Mutating a minibinder against a DUF488 domain-containing protein

The starting design was a helical minibinder of 63 residues, with its first two helices laid against a mostly helical patch of the target, a DUF488 domain-containing protein. All structures here, and the direction of every change in binding, came from computation and were not checked by experiment.

Target sequence: MEIATIGFTRTSAESFFGRIAESGVAEVWDVRLKKSSQLAGFAKQGDLKYFLESLCGVSYVEVPELAPEAGLLKAYRAKSICWDDYQDAYLNLIRTRRVEQVLNAPLNGSGIALLCSEDTPGQCHRRLAAEYLQQHWKGVVVRHL

Starting design: SPEEKFEELLKKVKDSELRTAITILYIKAKKTDDKEAIKEEIKKLPDKYKKIKEEAKKIVENL

Predicted complex (target, then binder):
């Protein structure tokens, strides 16, 4: 099973949906705390669901269990904490939520793509979530789109 | 266990910023031999959370 990651900041709609369509994933899992964006209109939750289904044939799924808490995100955005502290706290959060037990991979082994806003996965909770699930679910390969 | 006590403490904390601060300090406490430095950082948290702070210090002390 493949867990992909994707972001939309500084990308075109053509590039974003093209990468999803070419990836072969069956579902896009939205792991954002806030699901609206003034920077990319196609990423507003209702519109994003429609475009994924219509353009890619891919299901849109809200996964708040993988979203960061507001206080954690605020602290990181305000530079009150460094990335390492954010990483540790986010991983503790999803471990405490038992996301590997409460979330279910697609039954047919189809891939998923974890969605957040950042243009790269390096300092994004989508990468942390993908790696966490890889450690707990069997046969997971992570790919950054 | 300390992990269970920590999770129970977090259920008492409704302020998301305080939860974040305590979580980070707990994680750091698990990585260091210098528990006193962590307890000093807990002391710096707002005094209106005195009961939460004392419980957090006790959990760190017993790591």
């Amino acid at each position: 099973m493949e867990i992909a990651t994707i972001g939309f900041t500084r990308t075109s709609a053509e590039s974003f949906f093209g990468r999803i369509a070419e990836s072969g994933v069956a579902e896009v899992w939205d792991v954002r705390l806030k699901k609206s964006s003034q920077l990319a209109g196609f990423a507003k939750q209702g519109d994003l669901k429609y475009f994924l289904e219509s353009l890619c044939g891919v299901s849109y799924v809200e996964v708040p269990e993988l979203a960061p808490e507001a206080g954690l995100l605020k602290a990181y955005r305000a530079k009150s904490i460094c990335w390492d502290d954010y990483q540790d706290a986010y991983l503790n959060l999803i471990r405490t939520r038992r996301v590997e037990q409460v979330l279910n991979a697609p039954l047919n082994g189809s891939g998923i793509a974890l969605l957040c806003s950042e243009d790269t996965p390096g300092q994004c909770h989508r990468r942390l979530a993908a790696e966490y699930l890889q450690q707990h679910w069997k046969g997971v390969v992570v790919r950054h789109l | 266990s300390p992990e269970e006590k920590f999770e129970e403490l977090l259920k008492k904390v409704k302020d998301s910023e305080l939860r974040t601060a305590i979580t980070i300090l707990y994680i750091k406490a698990k990585k260091t031999d210098d528990k006193e430095a962590i307890k000093e950082e807990i002391k710096k948290l707002p005094d209106k959370y005195k009961k939460i702070k004392e419980e957090a210090k006790k959990i760190v002390e017993n790591l």

On binder helix 1, Glu3 formed a salt bridge with target Arg95, while Glu7 paired with target Arg95 and Arg98 and rested on Thr96. Early in binder helix 2, Ser16 hydrogen-bonded to the backbone of target Gly71, Glu17 paired with target Lys74, Arg19 paired with target Glu69, and Thr20 lay against target Gly71 and Leu72. Further along, binder Thr23 met target Ala89 and Asn92, Ile24 met target Ile81 and Asp85, and Ile27 met target Asp88 and Asn92. Binder Lys28 and Lys31 formed salt bridges with target Asp85 and Asp88, respectively. Each trial was built on, and compared with, the best design up to that point, called the parent. All mutations were in the binder.

Trial 1. Glu3His replaced the helix 1 glutamate that lay against target Arg95 and paired with its charge. Predicted affinity decreased, and the starting design remained the parent. The variant could not be placed reliably on the target, so its contacts were unknown. Histidine is mostly neutral, and losing the salt bridge may have mattered in this starting arrangement.

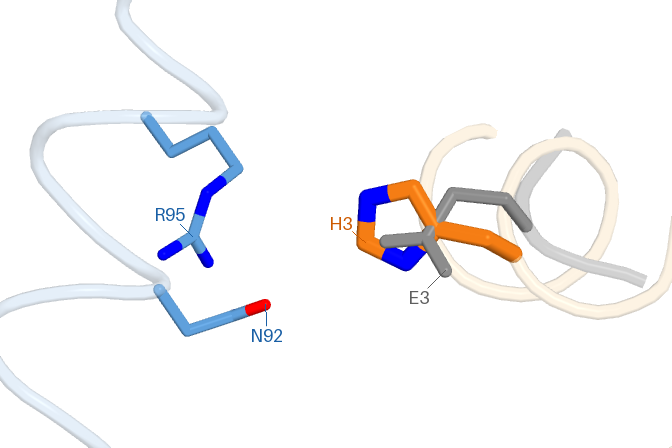
Glu3His near target Asn92 and Arg95, with the old side chain in gray, the new one in orange and target residues in blue. Here and below, any dashes link polar atoms that lie close in one sampled model; the discussion ignores those that don't recur across predictions.

Trial 2. Glu7Ile and Thr23Asn were made together. Glu7 had paired with target Arg95 and Arg98 and touched Thr96, while Thr23 had rested on target Ala89 and Asn92. The variant was predicted to bind much more tightly and became the parent. Ile7 lay against target Asn92 and Arg95, and Asn23 stayed on target Ala89 while hydrogen-bonding to its backbone and to Asn92. The binder also shifted: its Leu10 and Lys11 reached target Thr96, with Lys11 close to the like charge of target Arg98, while its Ser16 and Glu17 let go of target Gly71 and Lys74. New packing and hydrogen bonds plausibly outweighed the lost salt bridges, but the credit could not be divided between the mutations.

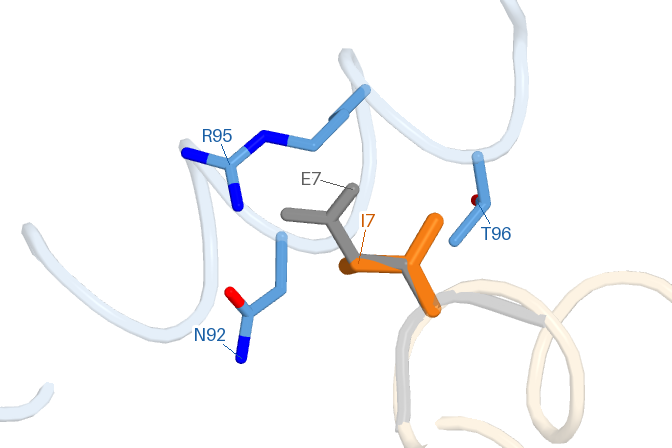
Glu7Ile, with the two binders superimposed, beside target Asn92, Arg95 and Thr96.

Trial 3. Thr20Ser was combined with Lys53Ile. In the parent, Thr20 hydrogen-bonded to target Glu69 and sat against Gly71 and Leu72; Lys53, on helix 4, had no lasting contact with the target. The pair came out behind in the prediction and was dropped. Ser20 kept target Glu69 and Gly71 but traded packing against Leu72 for a hydrogen bond to its backbone. Ile53 stayed out of the interface, and binder Lys31 gained a salt bridge to target Asp88. Loss of the threonine methyl group was a possible cause, although an effect of Lys53Ile could not be excluded.

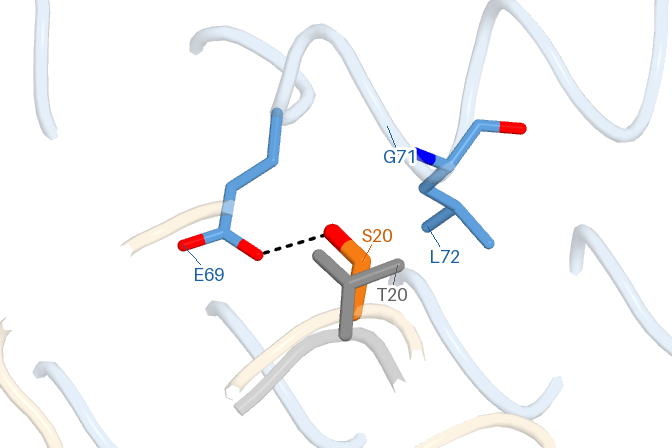
Thr20Ser beside target Glu69, Gly71 and Leu72.

Trial 4. Leu10Tyr put an aromatic ring on helix 1, where leucine had touched target Thr96. The calculation disfavored it, so leucine stayed. Tyr10 contacted target Leu93 and Thr96 and hydrogen-bonded to Glu69, while binder Ile27 and Lys31 picked up target Asn92 and Asp88, respectively. However, binder Ile7 lost target Asn92 and Arg95, and binder Lys11 lost target Thr96. The larger ring seemed to make its own contacts at the expense of its neighbors on the helix.

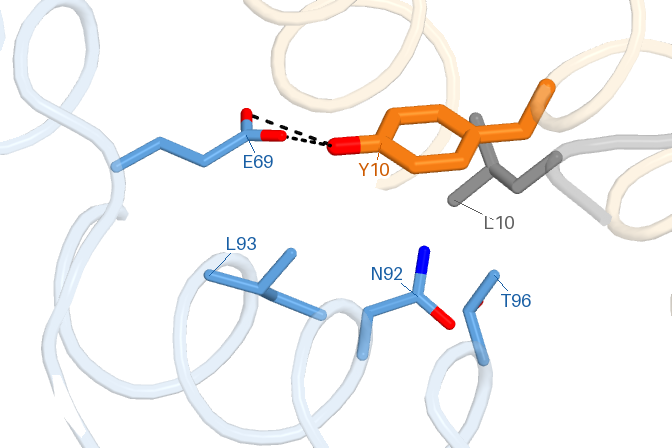
Leu10Tyr among target Glu69, Asn92, Leu93 and Thr96.

Trial 5. Arg19Pro exchanged the helix 2 arginine that formed a salt bridge with target Glu69. Predicted affinity decreased sharply, and the mutation was discarded. No dependable model of the complex emerged. Proline has neither a positive charge nor the backbone amide hydrogen that a helix uses, so both the ion pair and the local structure may have suffered.

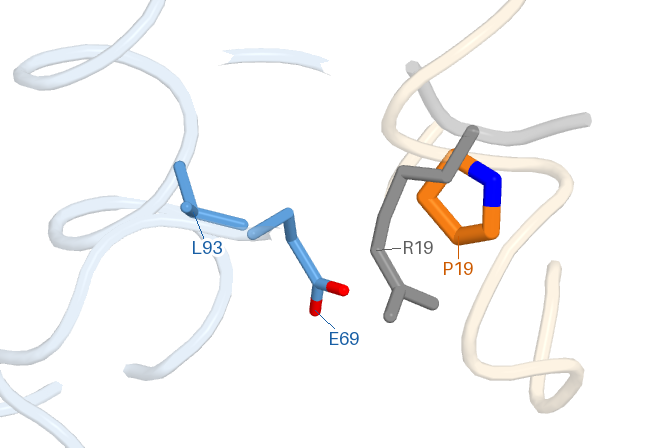
Arg19Pro with target Glu69 and Leu93.

Trial 6. Phe6Tyr added a hydroxyl group to a helix 1 ring that only grazed target Asn92. The variant came out far behind the parent in the prediction and was not kept. Tyr6 made no persistent target contact, and binder Lys11 was no longer close to the like charge of target Arg98. These small differences did not explain so large a loss.

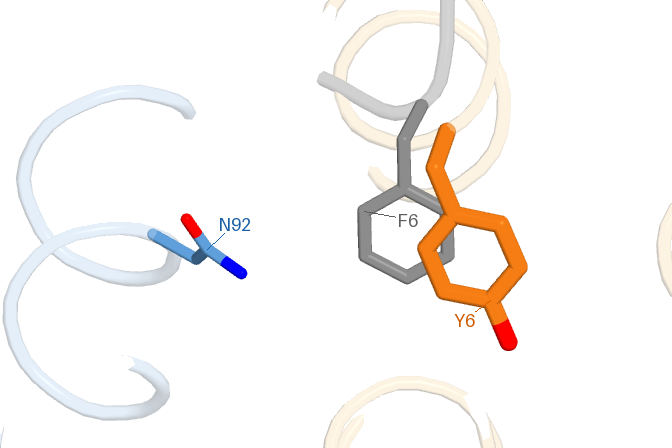
Phe6Tyr next to target Asn92.

Trial 7. Leu10Pro changed the leucine resting on target Thr96. This variant was predicted to bind much more weakly, and the parent stood. Its position on the target was uncertain. A proline here probably disturbed helix 1, which also presented binder Ile7 and Lys11 to the target.

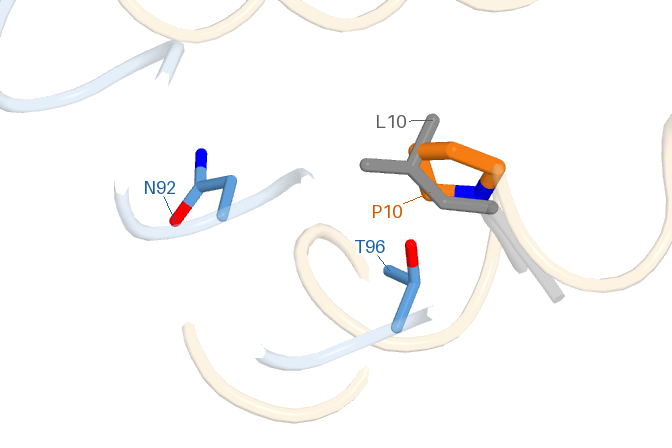
Leu10Pro, overlaid on the parent, with target Asn92 and Thr96.

Trial 8. Arg19His and Thr20Tyr altered adjacent residues of helix 2. Arg19 had paired with target Glu69, and Thr20 had hydrogen-bonded to the same glutamate while touching target Gly71 and Leu72. The calculation strongly disfavored the combination, which was set aside. His19 hydrogen-bonded to target Glu69 and Thr96 and touched Leu93, but made no salt bridge. Tyr20 kept target Gly71 and Leu72 without the bond to Glu69, and binder Ile24 lost target Leu72. Lost charge and added bulk could each have contributed.

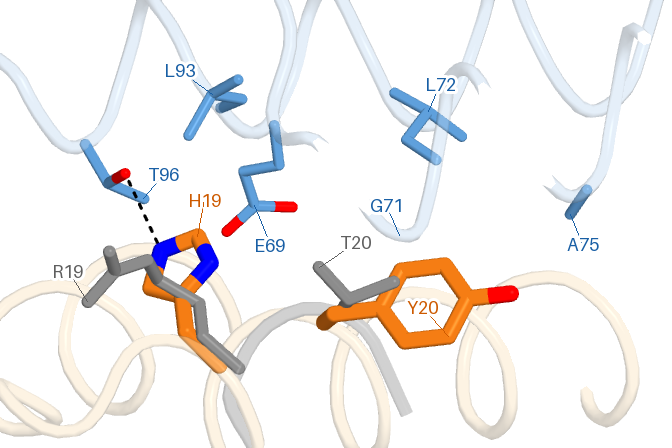
Arg19His and Thr20Tyr with target Glu69, Gly71, Leu72, Ala75, Leu93 and Thr96.

Trial 9. Leu10Asp placed a short acidic side chain where leucine met target Thr96. A large decrease in predicted affinity followed, and leucine was retained. The modelling gave no trustworthy bound arrangement. Aspartate offers little nonpolar surface, is costly to remove from water and forms helices poorly, any of which might have counted against it.

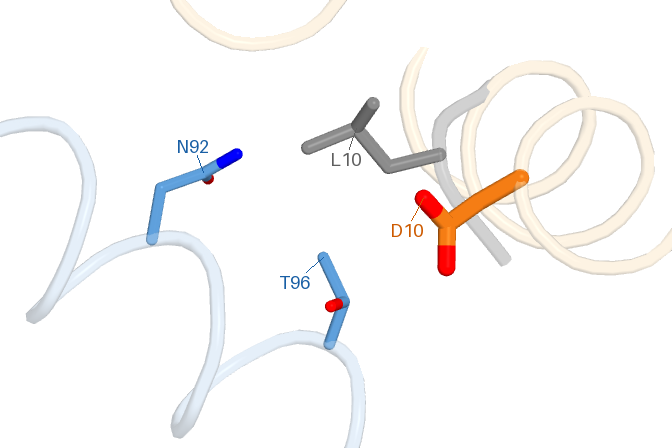
Leu10Asp near target Asn92 and Thr96.

Trial 10. Thr20Trp replaced the threonine that bonded to target Glu69 and lay against Gly71 and Leu72. It fell far behind in the prediction and went no further. Although the complex could not be modelled with confidence, the result fitted the serine and tyrosine variants in suggesting a closely fitted site, suited to a small side chain with both a hydroxyl and a methyl group.

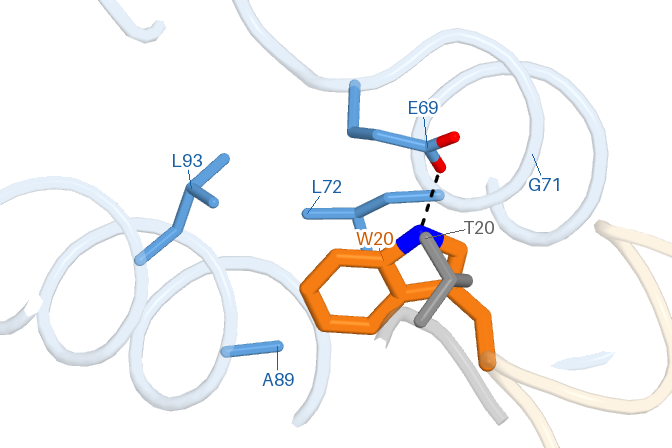
Thr20Trp among target Glu69, Gly71, Leu72, Ala89 and Leu93.

Trial 11. Ser16Tyr and Ile27Lys were introduced along helix 2. Ser16 had only brushed target Glu69, whereas Ile27 had lain across target Asp85, Asp88 and Ala89. Much weaker binding was predicted, and neither mutation was kept. New contacts could not be assigned reliably. Lysine might have been expected to suit the nearby aspartates, but the loss of isoleucine packing, the bulk of Tyr16, or both may have overridden any attraction.

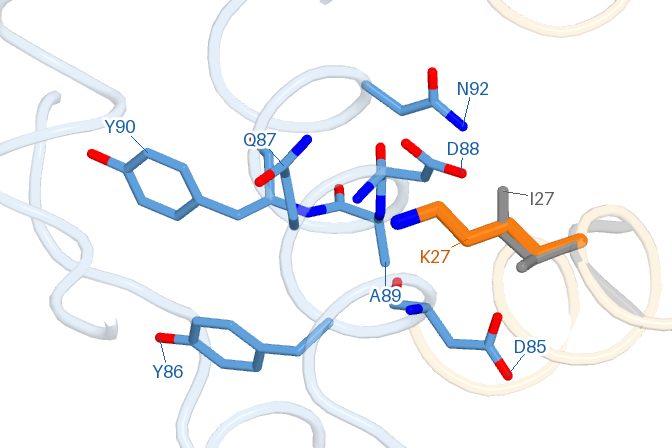
Ile27Lys, overlaid on the parent, with target residues including Asp85, Asp88, Ala89 and Asn92.

Trial 12. Asn23Met substituted a nonpolar side chain for the amide that hydrogen-bonded to target Asn92 and the backbone of Ala89. Predicted affinity decreased greatly, leaving the parent unchanged. The variant found no well-defined seat on the target. Methionine is longer and cannot reproduce the amide's hydrogen bonds, which suggested that this position depended on a compact polar group.

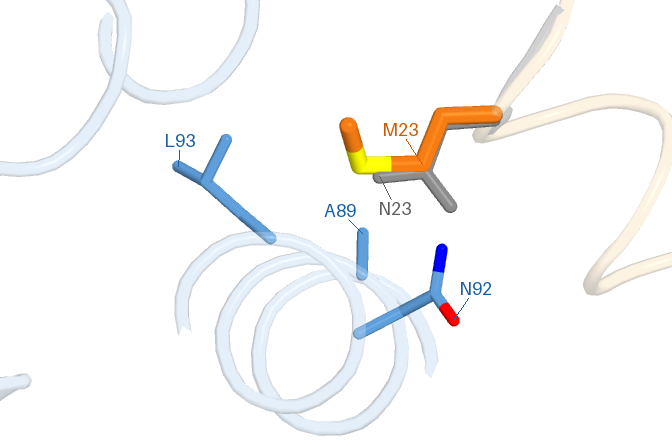
Asn23Met beside target Ala89, Asn92 and Leu93.

Trial 13. Tyr26Arg was paired with Ile27His. Tyr26 had made only marginal contact with target Asn92, while Ile27 had covered target Asp85, Asp88 and Ala89. The pair was heavily disfavored by the calculation and was abandoned. There was no reliable complex to inspect. As in trial 11, a polar residue had replaced Ile27, hinting that its nonpolar surface mattered, but again a second mutation clouded the reading.

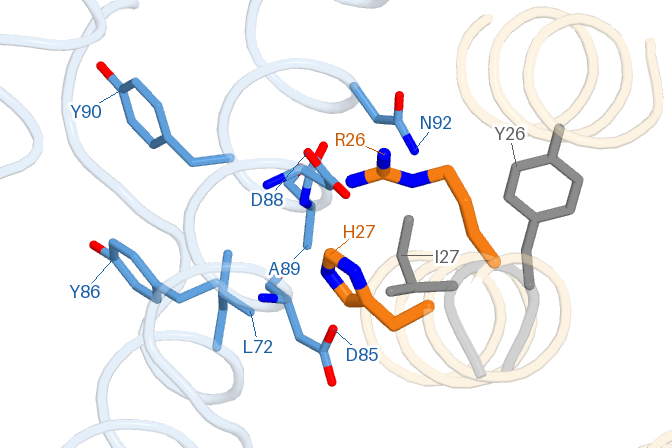
Tyr26Arg and Ile27His, overlaid on the parent, with target residues including Asp85, Asp88, Ala89 and Asn92.

Trial 14. Glu3Gln converted an acid to an amide on helix 1. Glu3 had paired with target Arg95 in the starting design but had no stable target contact in the current parent. Predicted affinity increased, and the variant became the parent. Gln3 formed a hydrogen bond with target Asn92. An amide can both donate and accept hydrogen bonds, and with the original salt bridge already gone, giving up the charge probably cost little.

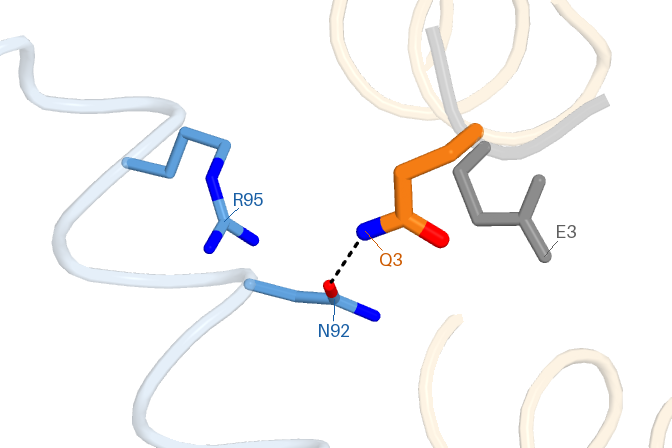
Glu3Gln near target Asn92 and Arg95.

Trial 15. Asn23Tyr set an aromatic ring where asparagine touched target Ala89 and bonded to its backbone and to Asn92. The variant was predicted to bind far more weakly, so Asn23 stayed. Its placement on the target was unresolved. Like methionine, tyrosine was probably too large, and its hydroxyl would lie too far out to stand in for the amide.

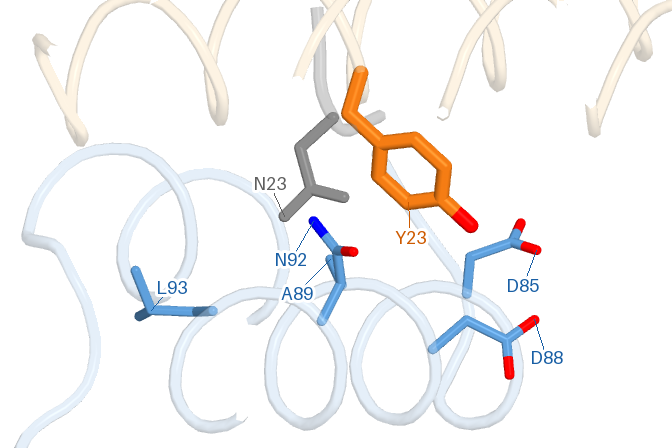
Asn23Tyr with target Asp85, Asp88, Ala89, Asn92 and Leu93.

Trial 16. Lys11Arg swapped one basic residue for another on helix 1, where lysine had rested against target Thr96 and the similarly charged Arg98. It came out ahead in the prediction and was carried forward as the parent. Arg11 kept those contacts and added hydrogen bonds to the backbone of target Arg95 and Thr96. Its guanidinium group likely suited the carbonyls at the end of that target helix, even with the charge of target Arg98 still nearby.

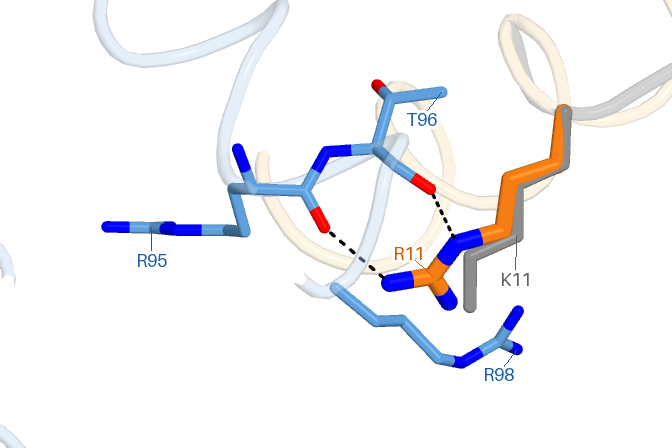
Lys11Arg beside target Arg95, Thr96 and Arg98.

Trial 17. Lys31Arg made the same exchange on helix 2, where lysine formed a salt bridge with target Asp85. Predicted affinity was essentially unchanged, and the parent kept its lysine. Arg31 paired with target Asp85 and Asp88 and touched Asp84. Ion pairs at the edge of an interface compete with water, which may be why the added contacts brought no clear benefit.

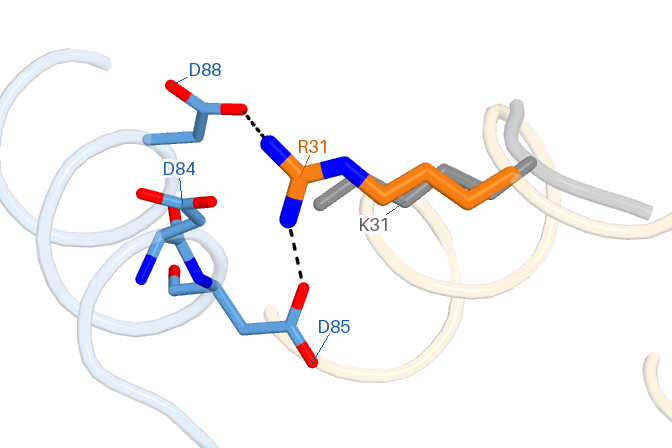
Lys31Arg with target Asp84, Asp85 and Asp88.

Trial 18. Ile24Leu and Tyr26Thr were tried together. Ile24 had nestled against target Leu72 and Ile81, and Tyr26 had just reached target Asn92. The prediction put this variant far behind, and it was dropped. No credible bound structure was obtained. Leucine's different branching may have fitted the hydrophobic patch poorly, or Tyr26, also replaced in trial 13, may have supported the binder's own fold.

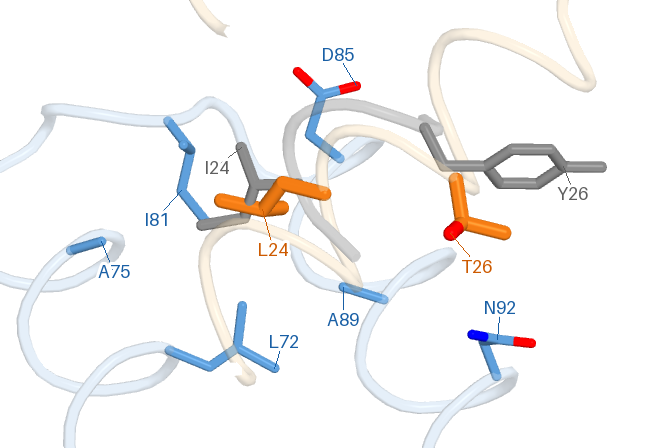
Ile24Leu and Tyr26Thr with target Leu72, Ala75, Ile81, Asp85, Ala89 and Asn92.

Trial 19. Leu10Glu introduced an acid in place of the leucine touching target Thr96. Predicted affinity decreased, and the parent was retained. Glu10 still lay against target Thr96, and binder Phe6 gained contact with target Asn92. Glutamate's longer chain and better helix propensity might explain a milder penalty than aspartate's, but leucine appeared to suit this spot better than any replacement tried.

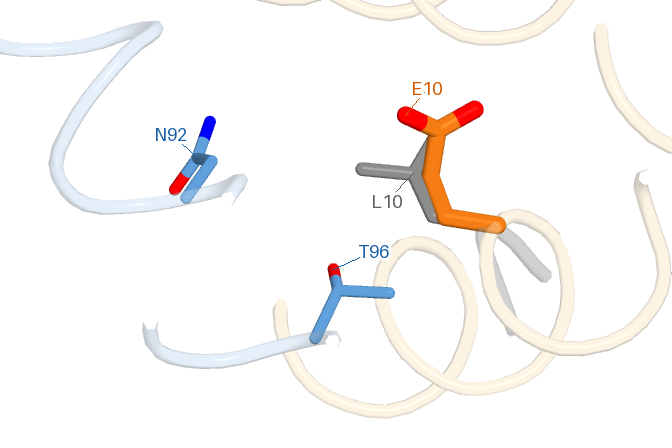
Leu10Glu near target Asn92 and Thr96.

The best design overall was the parent from trial 16, carrying Glu3Gln, Glu7Ile, Lys11Arg and Thr23Asn. It was predicted to bind much more tightly than the starting design, and its interface was modelled with confidence.

Final design: SPQEKFIELLRKVKDSELRTAINILYIKAKKTDDKEAIKEEIKKLPDKYKKIKEEAKKIVENL

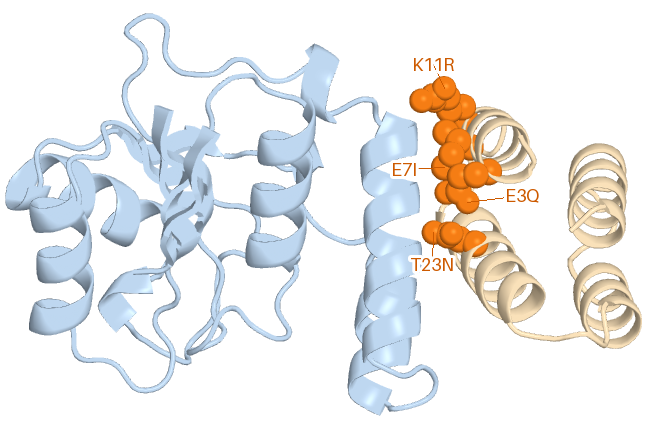
The whole final complex, with the target in pale blue, the binder in pale orange and side chains that differ from the start as orange spheres.

The predictions favored a binder that combined compact nonpolar packing with hydrogen bonds to the target's backbone and to its Asn92. On binder helix 1, this meant an amide at position 3 for target Asn92, isoleucine at 7 against target Asn92 and Arg95, leucine at 10 on target Thr96, and arginine at 11 for the backbone of target Arg95 and Thr96. On helix 2, it meant arginine at 19 opposite target Glu69, threonine at 20 by target Glu69, Gly71 and Leu72, and asparagine at 23 for target Ala89 and Asn92. Isoleucines at 24 and 27 covered target Leu72 and Ile81 and the surface around Ala89, and either lysine or arginine at 31 served target Asp85. The case for the three isoleucines was less direct, since none was changed alone.

The predictions argued against proline in either interface helix, larger side chains at binder positions 20 and 23, acids or tyrosine at 10, and tyrosine in place of Phe6. They also counselled against judging a mutation by its added contacts alone, which brought no predicted gain when they displaced those of neighboring residues or merely extended the ion pairs at the edge of the site.